Mutations in a minibinder against a glutaredoxin domain-containing protein

The target is a eukaryotic glutaredoxin domain-containing protein.

Target sequence: MASGSQGINISEMIDNLINNNKVMVFSKSYCPYCLNAKDLLDELNIPFRTIELDQDPLGYLIQDTLSKMTGQWTVPNIFINGRSIGGCDDLNILHTKGQLEEILAE

Starting binder sequence: SVEAARRLFPKHFPKMARALLERLEGVESEEELRRQARLFFEDVFGDRDHSEDDLDDELWDEMTDQGVAYIRRERARLRRERQ

This is the structural model for those sequences.
């Protein structure tokens, strides 16, 4: 595989993930907050895409870029309809307030 | 928050402990095991820019103790299997 002729644009990769998936969850596989956020989405039958930053060779670069884009270093880092929702607490608050369905319909 | 950590730690400990064991492969010193385990749990549960999310030293020590205890038990089990 030729690697010297191809650049990796982390910002473009993140934008593609966020814009091609109605719900995008940047995650670490061992993180209890990530596991709870995924559990909630599964309970509600909401499809989502996830990438496990602890298992991805570019994980640190992705996390660092997300921090610069959103101001949030922590996982889970959740996007719905291309917009930053925040983390596990933010998702739970939206659900508790009955606002999650409206955000998903946007 | 302290309430979230107390609920989530026991619920998800098996996955966290396995990840910790893998991360600390080769670390033998008790002092270093505790230091690294503390850093791991601080990364997982640490401050999210809210003072209400600060955990006290007793809770950090409890999580660290359980993580280190898991590592020591698993390493001992593996040594017995090689004999």
């Amino acid at each position: 595989m030729a690697s010297g002729s191809q650049g990796i644009n982390i910002s473009e990769m993140i934008d593609n993930l966020i814009n091609n998936n109605k719900v995008m969850v940047f995650s670490k596989s061992y993180c209890p907050y990530c596991l709870n956020a995924k559990d909630l989405l599964d309970e509600l039958n909401i499809p989502f895409r996830t990438i496990e930053l602890d298992q991805d060779p570019l994980g640190y670069l992705i996390q660092d870029t997300l921090s610069k884009m959103t101001g949030q270093w922590t996982v889970p880092n959740i996007f719905i309809n291309g917009r930053s929702i925040g983390g596990c607490d933010d998702l739970n608050i939206l659900h508790t307030k009955g606002q999650l369905e409206e955000i998903l319909a946007e | 928050s302290v309430e979230a950590a107390r609920r989530l730690f026991p619920k998800h400990f098996p996955k966290m402990a396995r990840a910790l064991l893998e991360r600390l492969e080769g670390v033998e010193s008790e002092e270093e095991l505790r230091r690294q385990a503390r850093l791991f749990f601080e990364d997982v549960f640490g401050d999210r820019d809210h003072s209400e999310d600060d955990l006290d030293d007793e809770l950090w020590d409890e999580m660290t103790d359980q993580g280190v205890a898991y590592i020591r038990r698993e390493r001992a089990r593996l040594r017995r299997e090689r004999q």

All structures here are predicted, and every binding outcome is computed from their interfaces rather than measured.

Step 1 makes M16Y and F45E in the starting binder, the first template. Both original residues lie against target P32, and F45 also meets Y33. Under these mutations, predicted affinity falls sharply. The variant cannot be placed reliably on the target, and the template stays. Tyrosine may crowd the proline, or glutamate may remove useful nonpolar cover.

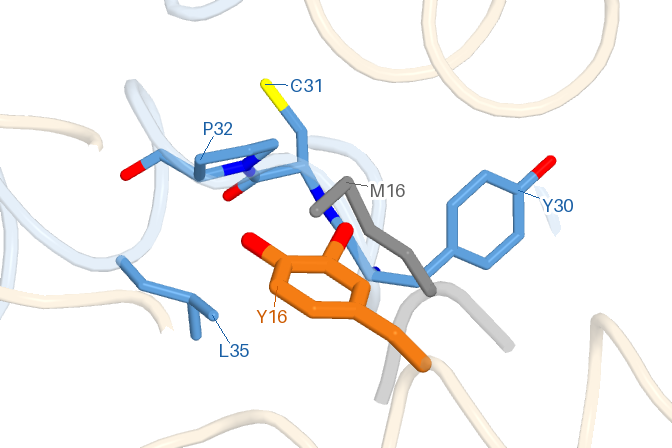
M16Y, with the old side chain in gray, the new one in orange, and target Y30, C31, P32 and L35 in blue. In every panel, a dashed line is a polar contact in that particular model; the text follows the consensus of the predictions, so the two can differ.

Step 2 makes H12Y and D47E. Binder H12, in helix 1, rests on target P32 and L35, while D47, in helix 2, has no stable partner. With this pair, the binder is predicted to hold the target more tightly. Y12 keeps the histidine's contacts and adds hydrogen bonds to target N36 and D39, whereas E47 remains unengaged. The longer reach of the tyrosine hydroxyl is the likely reason. Both mutations enter the template.

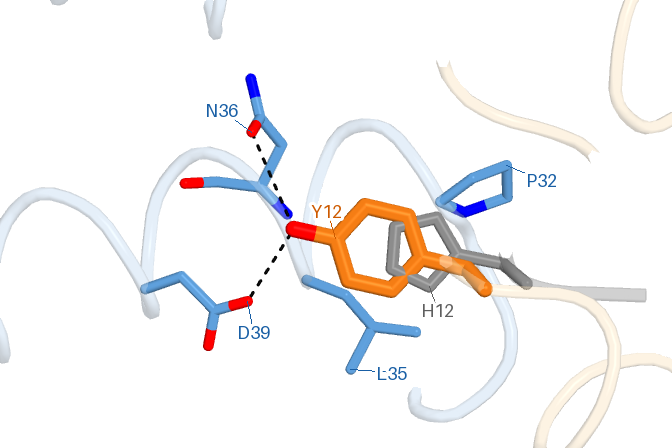
H12Y beside target P32, L35, N36 and D39.

Step 3 combines Y12F, at the tyrosine bonded to target N36 and D39, with F40Y, at a ring touching target Y30. The computed call is that binding is far down. No dependable complex emerges, and neither mutation is kept. Removing one hydroxyl may cost hydrogen bonds, while adding the other may disturb a nonpolar contact.

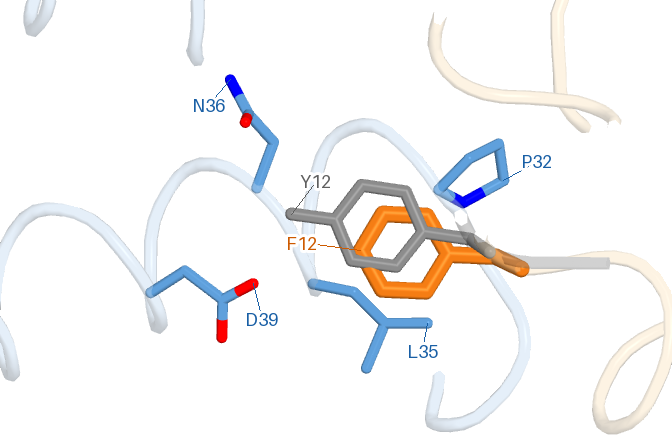
Y12F beside target P32, L35, N36 and D39.

Step 4 makes F45E and R48S. Binder F45 covers target P32 and Y33, and R48 grazes W73. The variant is expected to gain affinity, and it becomes the template. E45 hydrogen-bonds to target Y33, and S48 settles against the same ring. Binder F9 now meets target P32 and Y33, binder L8 leaves P32, and E47 forms a salt bridge with target K28. The smaller serine may let the interface reseat. Since F45E is tolerated here, M16Y becomes the likelier cause in step 1, although the templates differ.

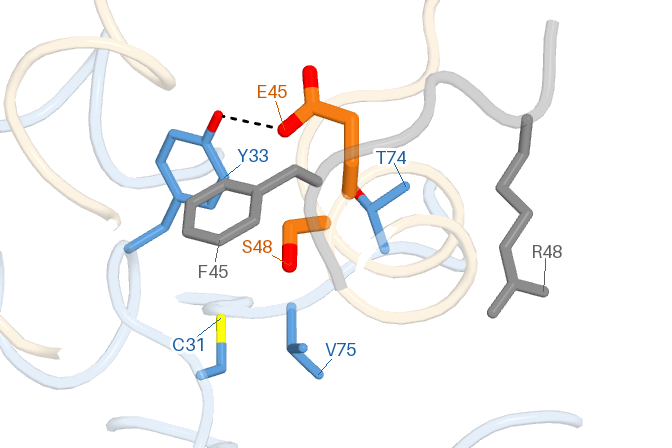
R48S and F45E in superposed binders, with target C31, Y33, T74 and V75.

Step 5 makes D53A in a loop and T64V in helix 3, where neither residue has a lasting target contact. Under these mutations, predicted affinity holds about steady. The replacements are equally uninvolved in the interface, which fits the outcome, and the template is unchanged.

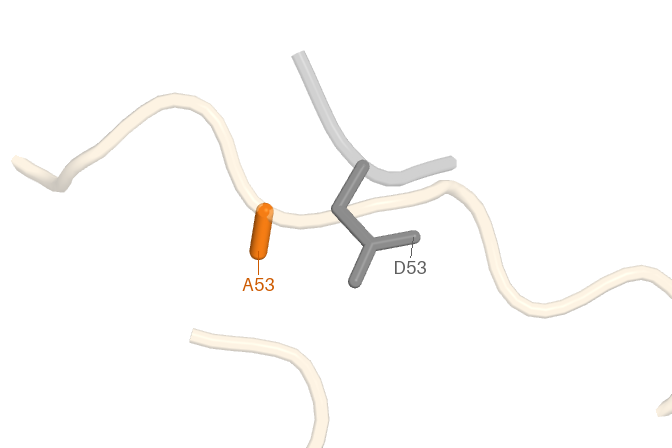
D53A in superposed binders, with no target residue near enough to draw.

Step 6 makes F9Y and E45I. Binder F9 contacts target P32 and Y33, and E45 hydrogen-bonds to Y33. With these changes, the modelled binder holds the target more loosely, so neither is kept. Y9 retains both contacts, and I45 still touches target Y33 but cannot hydrogen-bond to it. New contacts from binder H50 to target Y33 and D89 do not compensate. The lost bond, or the cost of burying a hydroxyl at position 9, may be responsible.

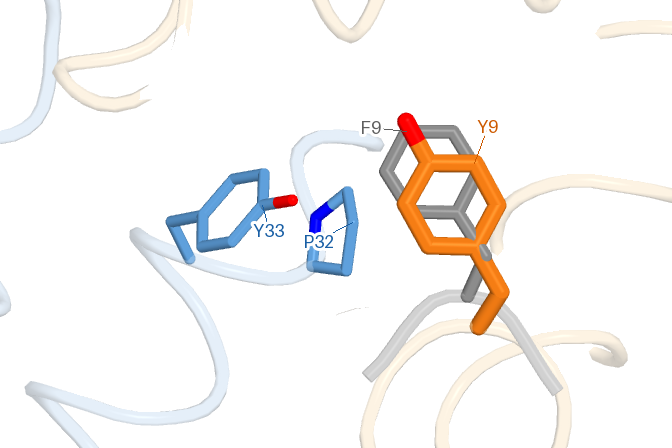
F9Y beside target P32 and Y33.

Step 7 makes A4N and Y12T. Binder A4 brushes target Y33, while Y12 spans target P32, L35, N36 and D39. The prediction is that binding is steeply down. The variant has no well-defined bound position and is discarded. Threonine is probably too short to reach target D39 and suits a helix less well, though A4N may contribute.

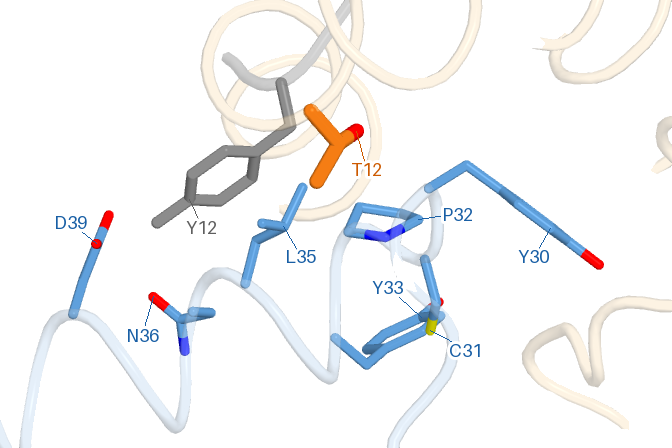
Y12T in superposed binders, with target Y30, C31, P32, Y33, L35, N36 and D39.

Step 8 makes L8I and E47N. Binder L8 touches target Y33 and N36. E47 has a salt bridge to target K28, a hydrogen bond to Y30 and a backbone-to-backbone bond with V75. The variant is expected to lose affinity, and the template stands. N47 keeps the backbone bond and gains a hydrogen bond to target W73, but loses the links to K28 and Y30. I8 adds target P32, Y12 bonds to target N36, and H50 reaches target Y33 and D89. The lost glutamate interactions plausibly outweigh these additions.

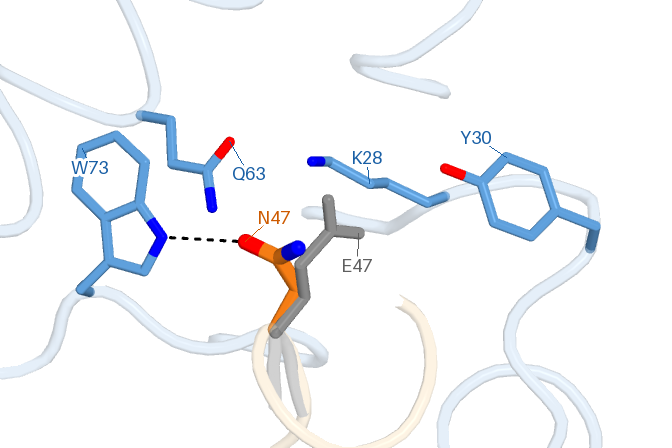
E47N beside target K28, Y30, Q63 and W73.

Step 9 pairs A4I, at the fringe of target Y33, with Y12Q, at the ring bonded to target D39. Under these mutations, computed affinity drops heavily. No trustworthy binding mode appears, and both are set aside. Glutamine can form hydrogen bonds but may be a poor substitute for a broad aromatic face, and isoleucine could crowd target Y33.

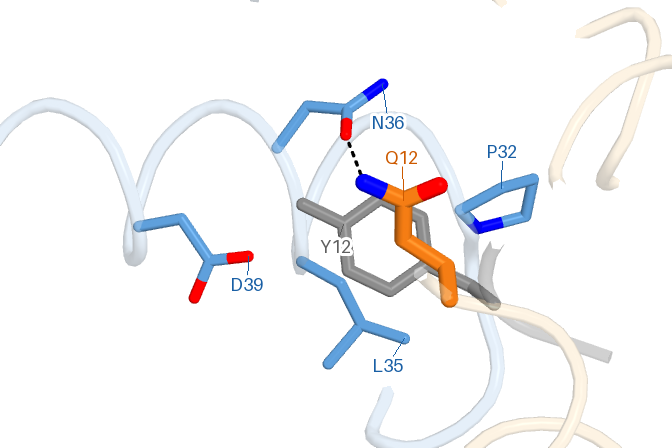
Y12Q beside target P32, L35, N36 and D39.

Step 10 makes D56T in a loop and I71V in helix 3, both without consistent target contacts. This binder is predicted to bind more loosely and is not retained. The new residues also have no stable partners on the target, so the contacts do not explain the loss.

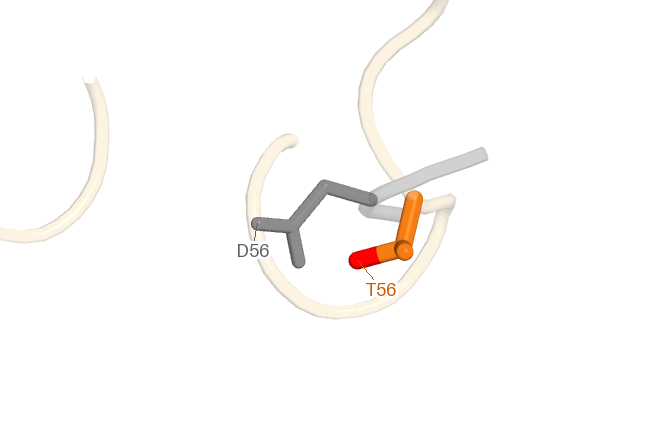
D56T, with no target residue near enough to draw.

Step 11 makes L8M and F40M. Binder L8 sits against target Y33 and N36, and F40 against target Y30. The modelled call is that binding is far down. The complex is too uncertain to interpret, and the template stays. Methionine is nonpolar but flexible, so the shape of one or both original side chains may matter.

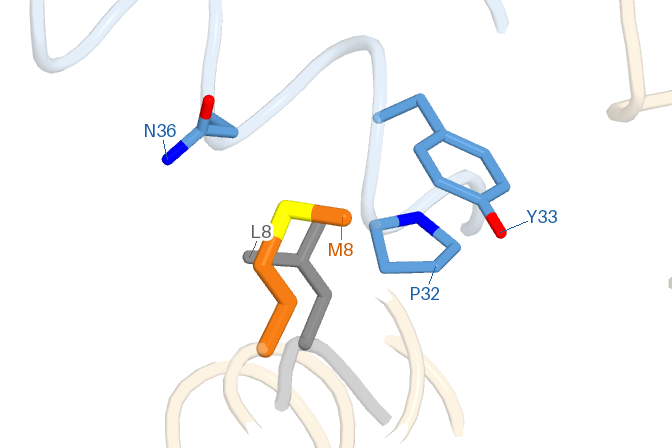
L8M beside target P32, Y33 and N36.

Step 12 makes A19S and F40L, changing two residues that both contact target Y30. The variant is expected to lose much of its affinity. It finds no convincing placement and is dropped. A polar serine, the loss of an aromatic ring, or both may spoil the nonpolar seat for that tyrosine.

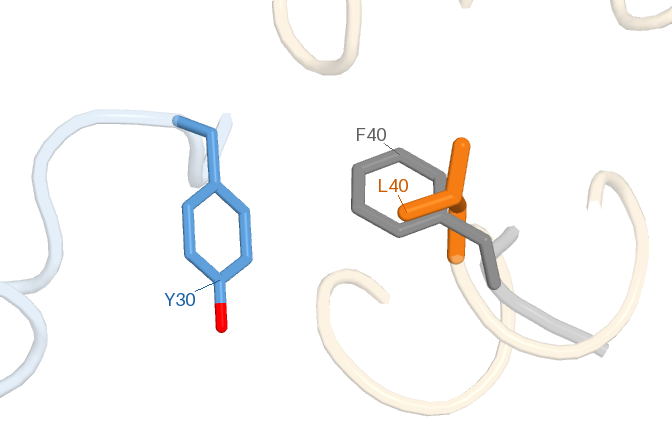
F40L in superposed binders, with target Y30.

Step 13 makes Y12S and D49E. Binder Y12 covers the target helix from P32 to D39, and D49 lies near the similarly charged target D89. Under these mutations, predicted affinity goes down sharply. The bound arrangement is unresolved, and neither is kept. Serine probably cannot fill the tyrosine's space, while glutamate preserves any repulsion from target D89.

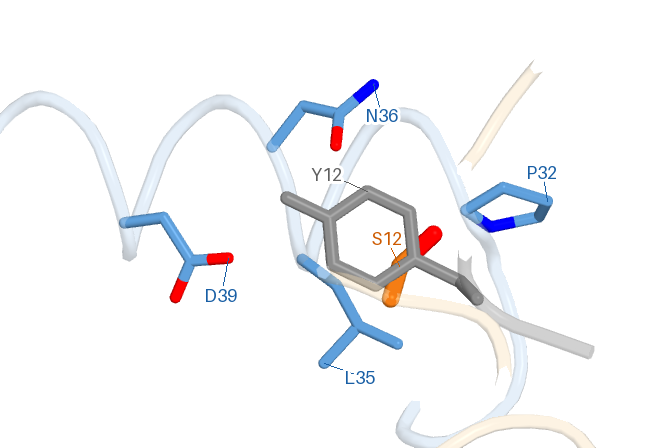
Y12S beside target P32, L35, N36 and D39.

Step 14 makes K11R and A19L. Binder K11 only skims target N36, and A19 lies against target Y30. With this pair, the binder is modelled as binding far more loosely. No reliable contacts can be read, and the template remains. Leucine may be too large for the space beside target Y30, although its effect is not separated from that of K11R.

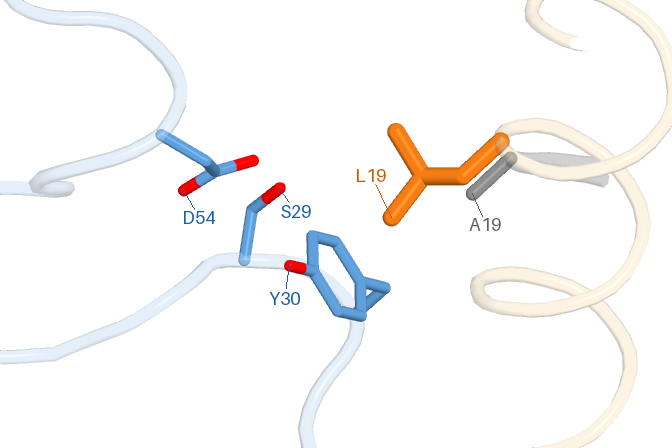
A19L in superposed binders, with target S29, Y30 and D54.

Step 15 makes Y12F and M16A. Both original residues touch target P32, and Y12 also bonds to target D39. The computed verdict is that binding is greatly reduced. The variant lacks a credible docked structure and is discarded. Both variants containing Y12F fare badly, which suggests that the hydroxyl matters, but alanine may also leave a gap over target P32.

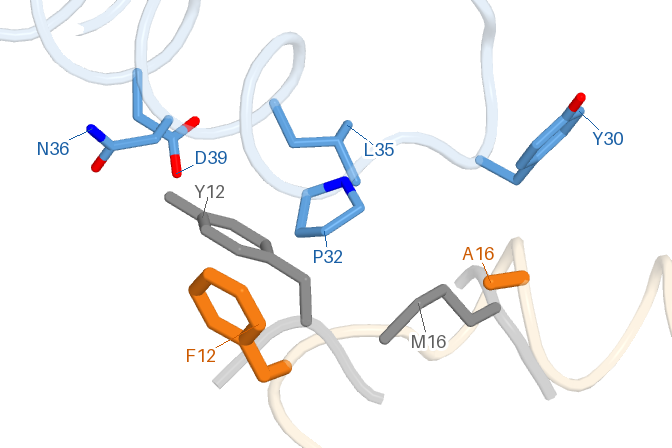
Y12F and M16A in superposed binders, with target Y30, P32, L35, N36 and D39.

Step 16 makes F9L and S48F. Binder F9 meets target P32 and Y33, and S48 also adjoins Y33. The variant is predicted to suffer a large loss of affinity. Its position on the target is uncertain, and the template is kept. Leucine may underfill one site near target Y33, or phenylalanine may overfill the other.

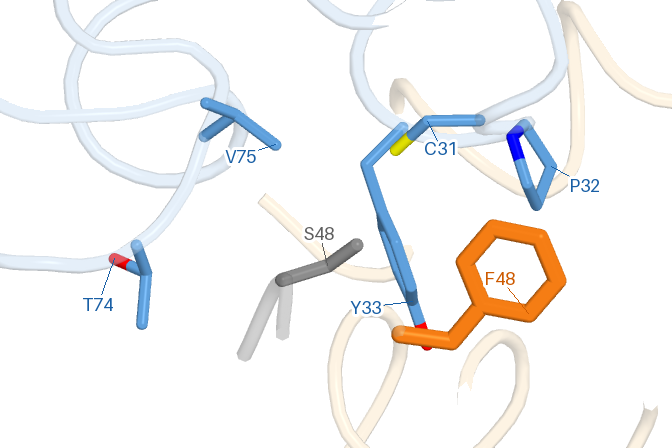
S48F in superposed binders, with target C31, P32, Y33, T74 and V75.

Step 17 makes G46V in helix 2 and H50G in the following loop. Binder G46 lightly touches target W73 and T74, and H50 has no persistent contact. Under these mutations, predicted affinity goes up, and both join the template. V46 and G50 each only graze target W73 and T74, so the contacts offer little explanation. Moving the flexible glycine from helix to loop may favor the bound backbone shape.

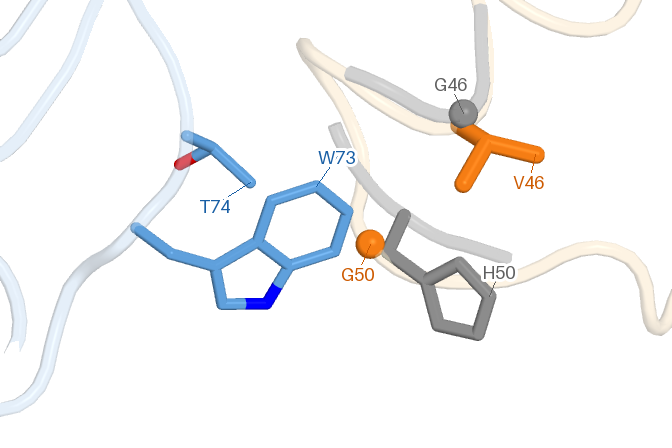
G46V and H50G beside target W73 and T74.

Step 18 makes A5T and R75Q. Binder A5 has marginal contact with target Y33, and R75, in helix 3, has no regular partner on the target. This binder is expected to bind far more loosely and is not adopted. T5 hydrogen-bonds to target Y33, binder E45 loses its packing against that ring, and E47 gains contact with target W73. Threonine may disturb the existing fit around Y33.

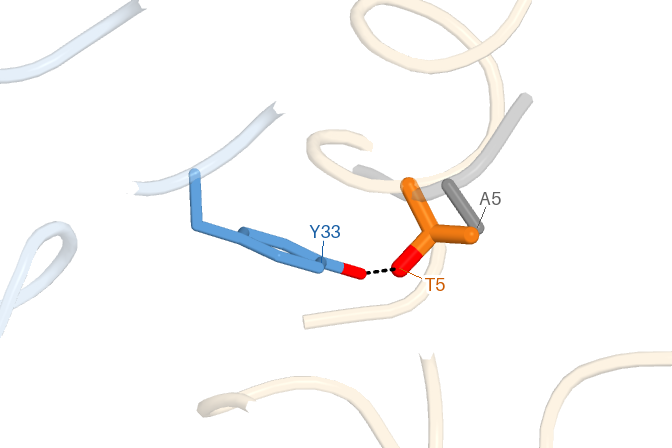
A5T beside target Y33.

Step 19 combines D49K with R75Q. Binder D49 now brushes target T74, and R75 remains outside the interface. The computed call is that binding is roughly flat, so the template stays. K49 lies against target Y33 and forms a salt bridge with D89, and binder S48 bonds to the backbone of target V75. The cost of removing water from these groups may cancel their benefit. The outcome also points to A5T as the main problem in step 18, unless D49K masks a penalty from R75Q.

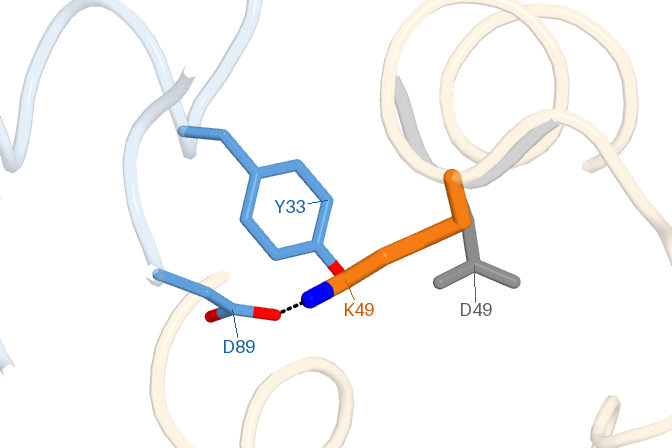
D49K beside target Y33 and D89.

The best design is the template from step 17, carrying H12Y, F45E, G46V, D47E, R48S and H50G. Its interface is modelled with confidence, and its predicted binding is far better than that of the starting binder.

Final binder sequence: SVEAARRLFPKYFPKMARALLERLEGVESEEELRRQARLFFEDVEVESDGSEDDLDDELWDEMTDQGVAYIRRERARLRRERQ

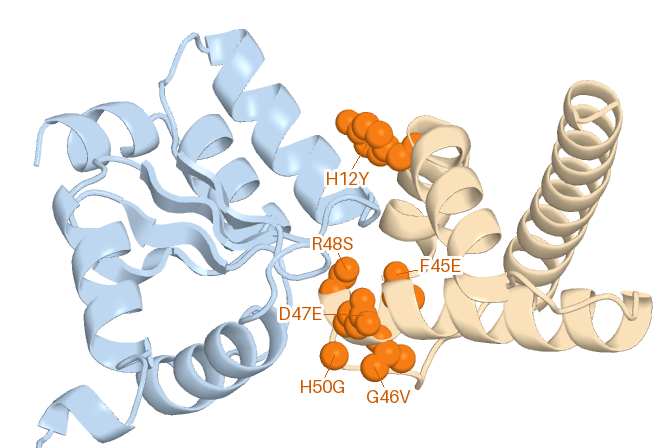
The final complex, with the target in pale blue, the binder in pale orange and the side chains that differ from the start as orange spheres.

The predictions favor a binder that fits closely around target Y30, P32 and Y33 and surrounds that patch with polar bonds. Because the mutations come in pairs, preferences at single positions are inferences. The best supported is tyrosine at binder position 12, whose ring covers target P32, L35 and N36 while its hydroxyl reaches D39. Nonpolar L8, F9 and M16 cover the area around target P32 and Y33. Target Y30 is held by the binder's small A19, aromatic F40, nonpolar V44 and hydrogen-bonding R23. At the end of helix 2, the models favor glutamate at 45 for target Y33, glutamate at 47 for target K28 and Y30, a small serine at 48, and valine at 46 paired with glycine at 50.

The predictions argue against replacing binder Y12 or F40, changing the size of M16 or A19, removing the charge at 47, or adding bulk at 5 or 48. Even conservative changes at binder L8 and F9 occur only in variants predicted to be weaker. Extra bonds to target D89 bring no evident net gain, so the models favor preserving the central fit over adding contacts at its edge.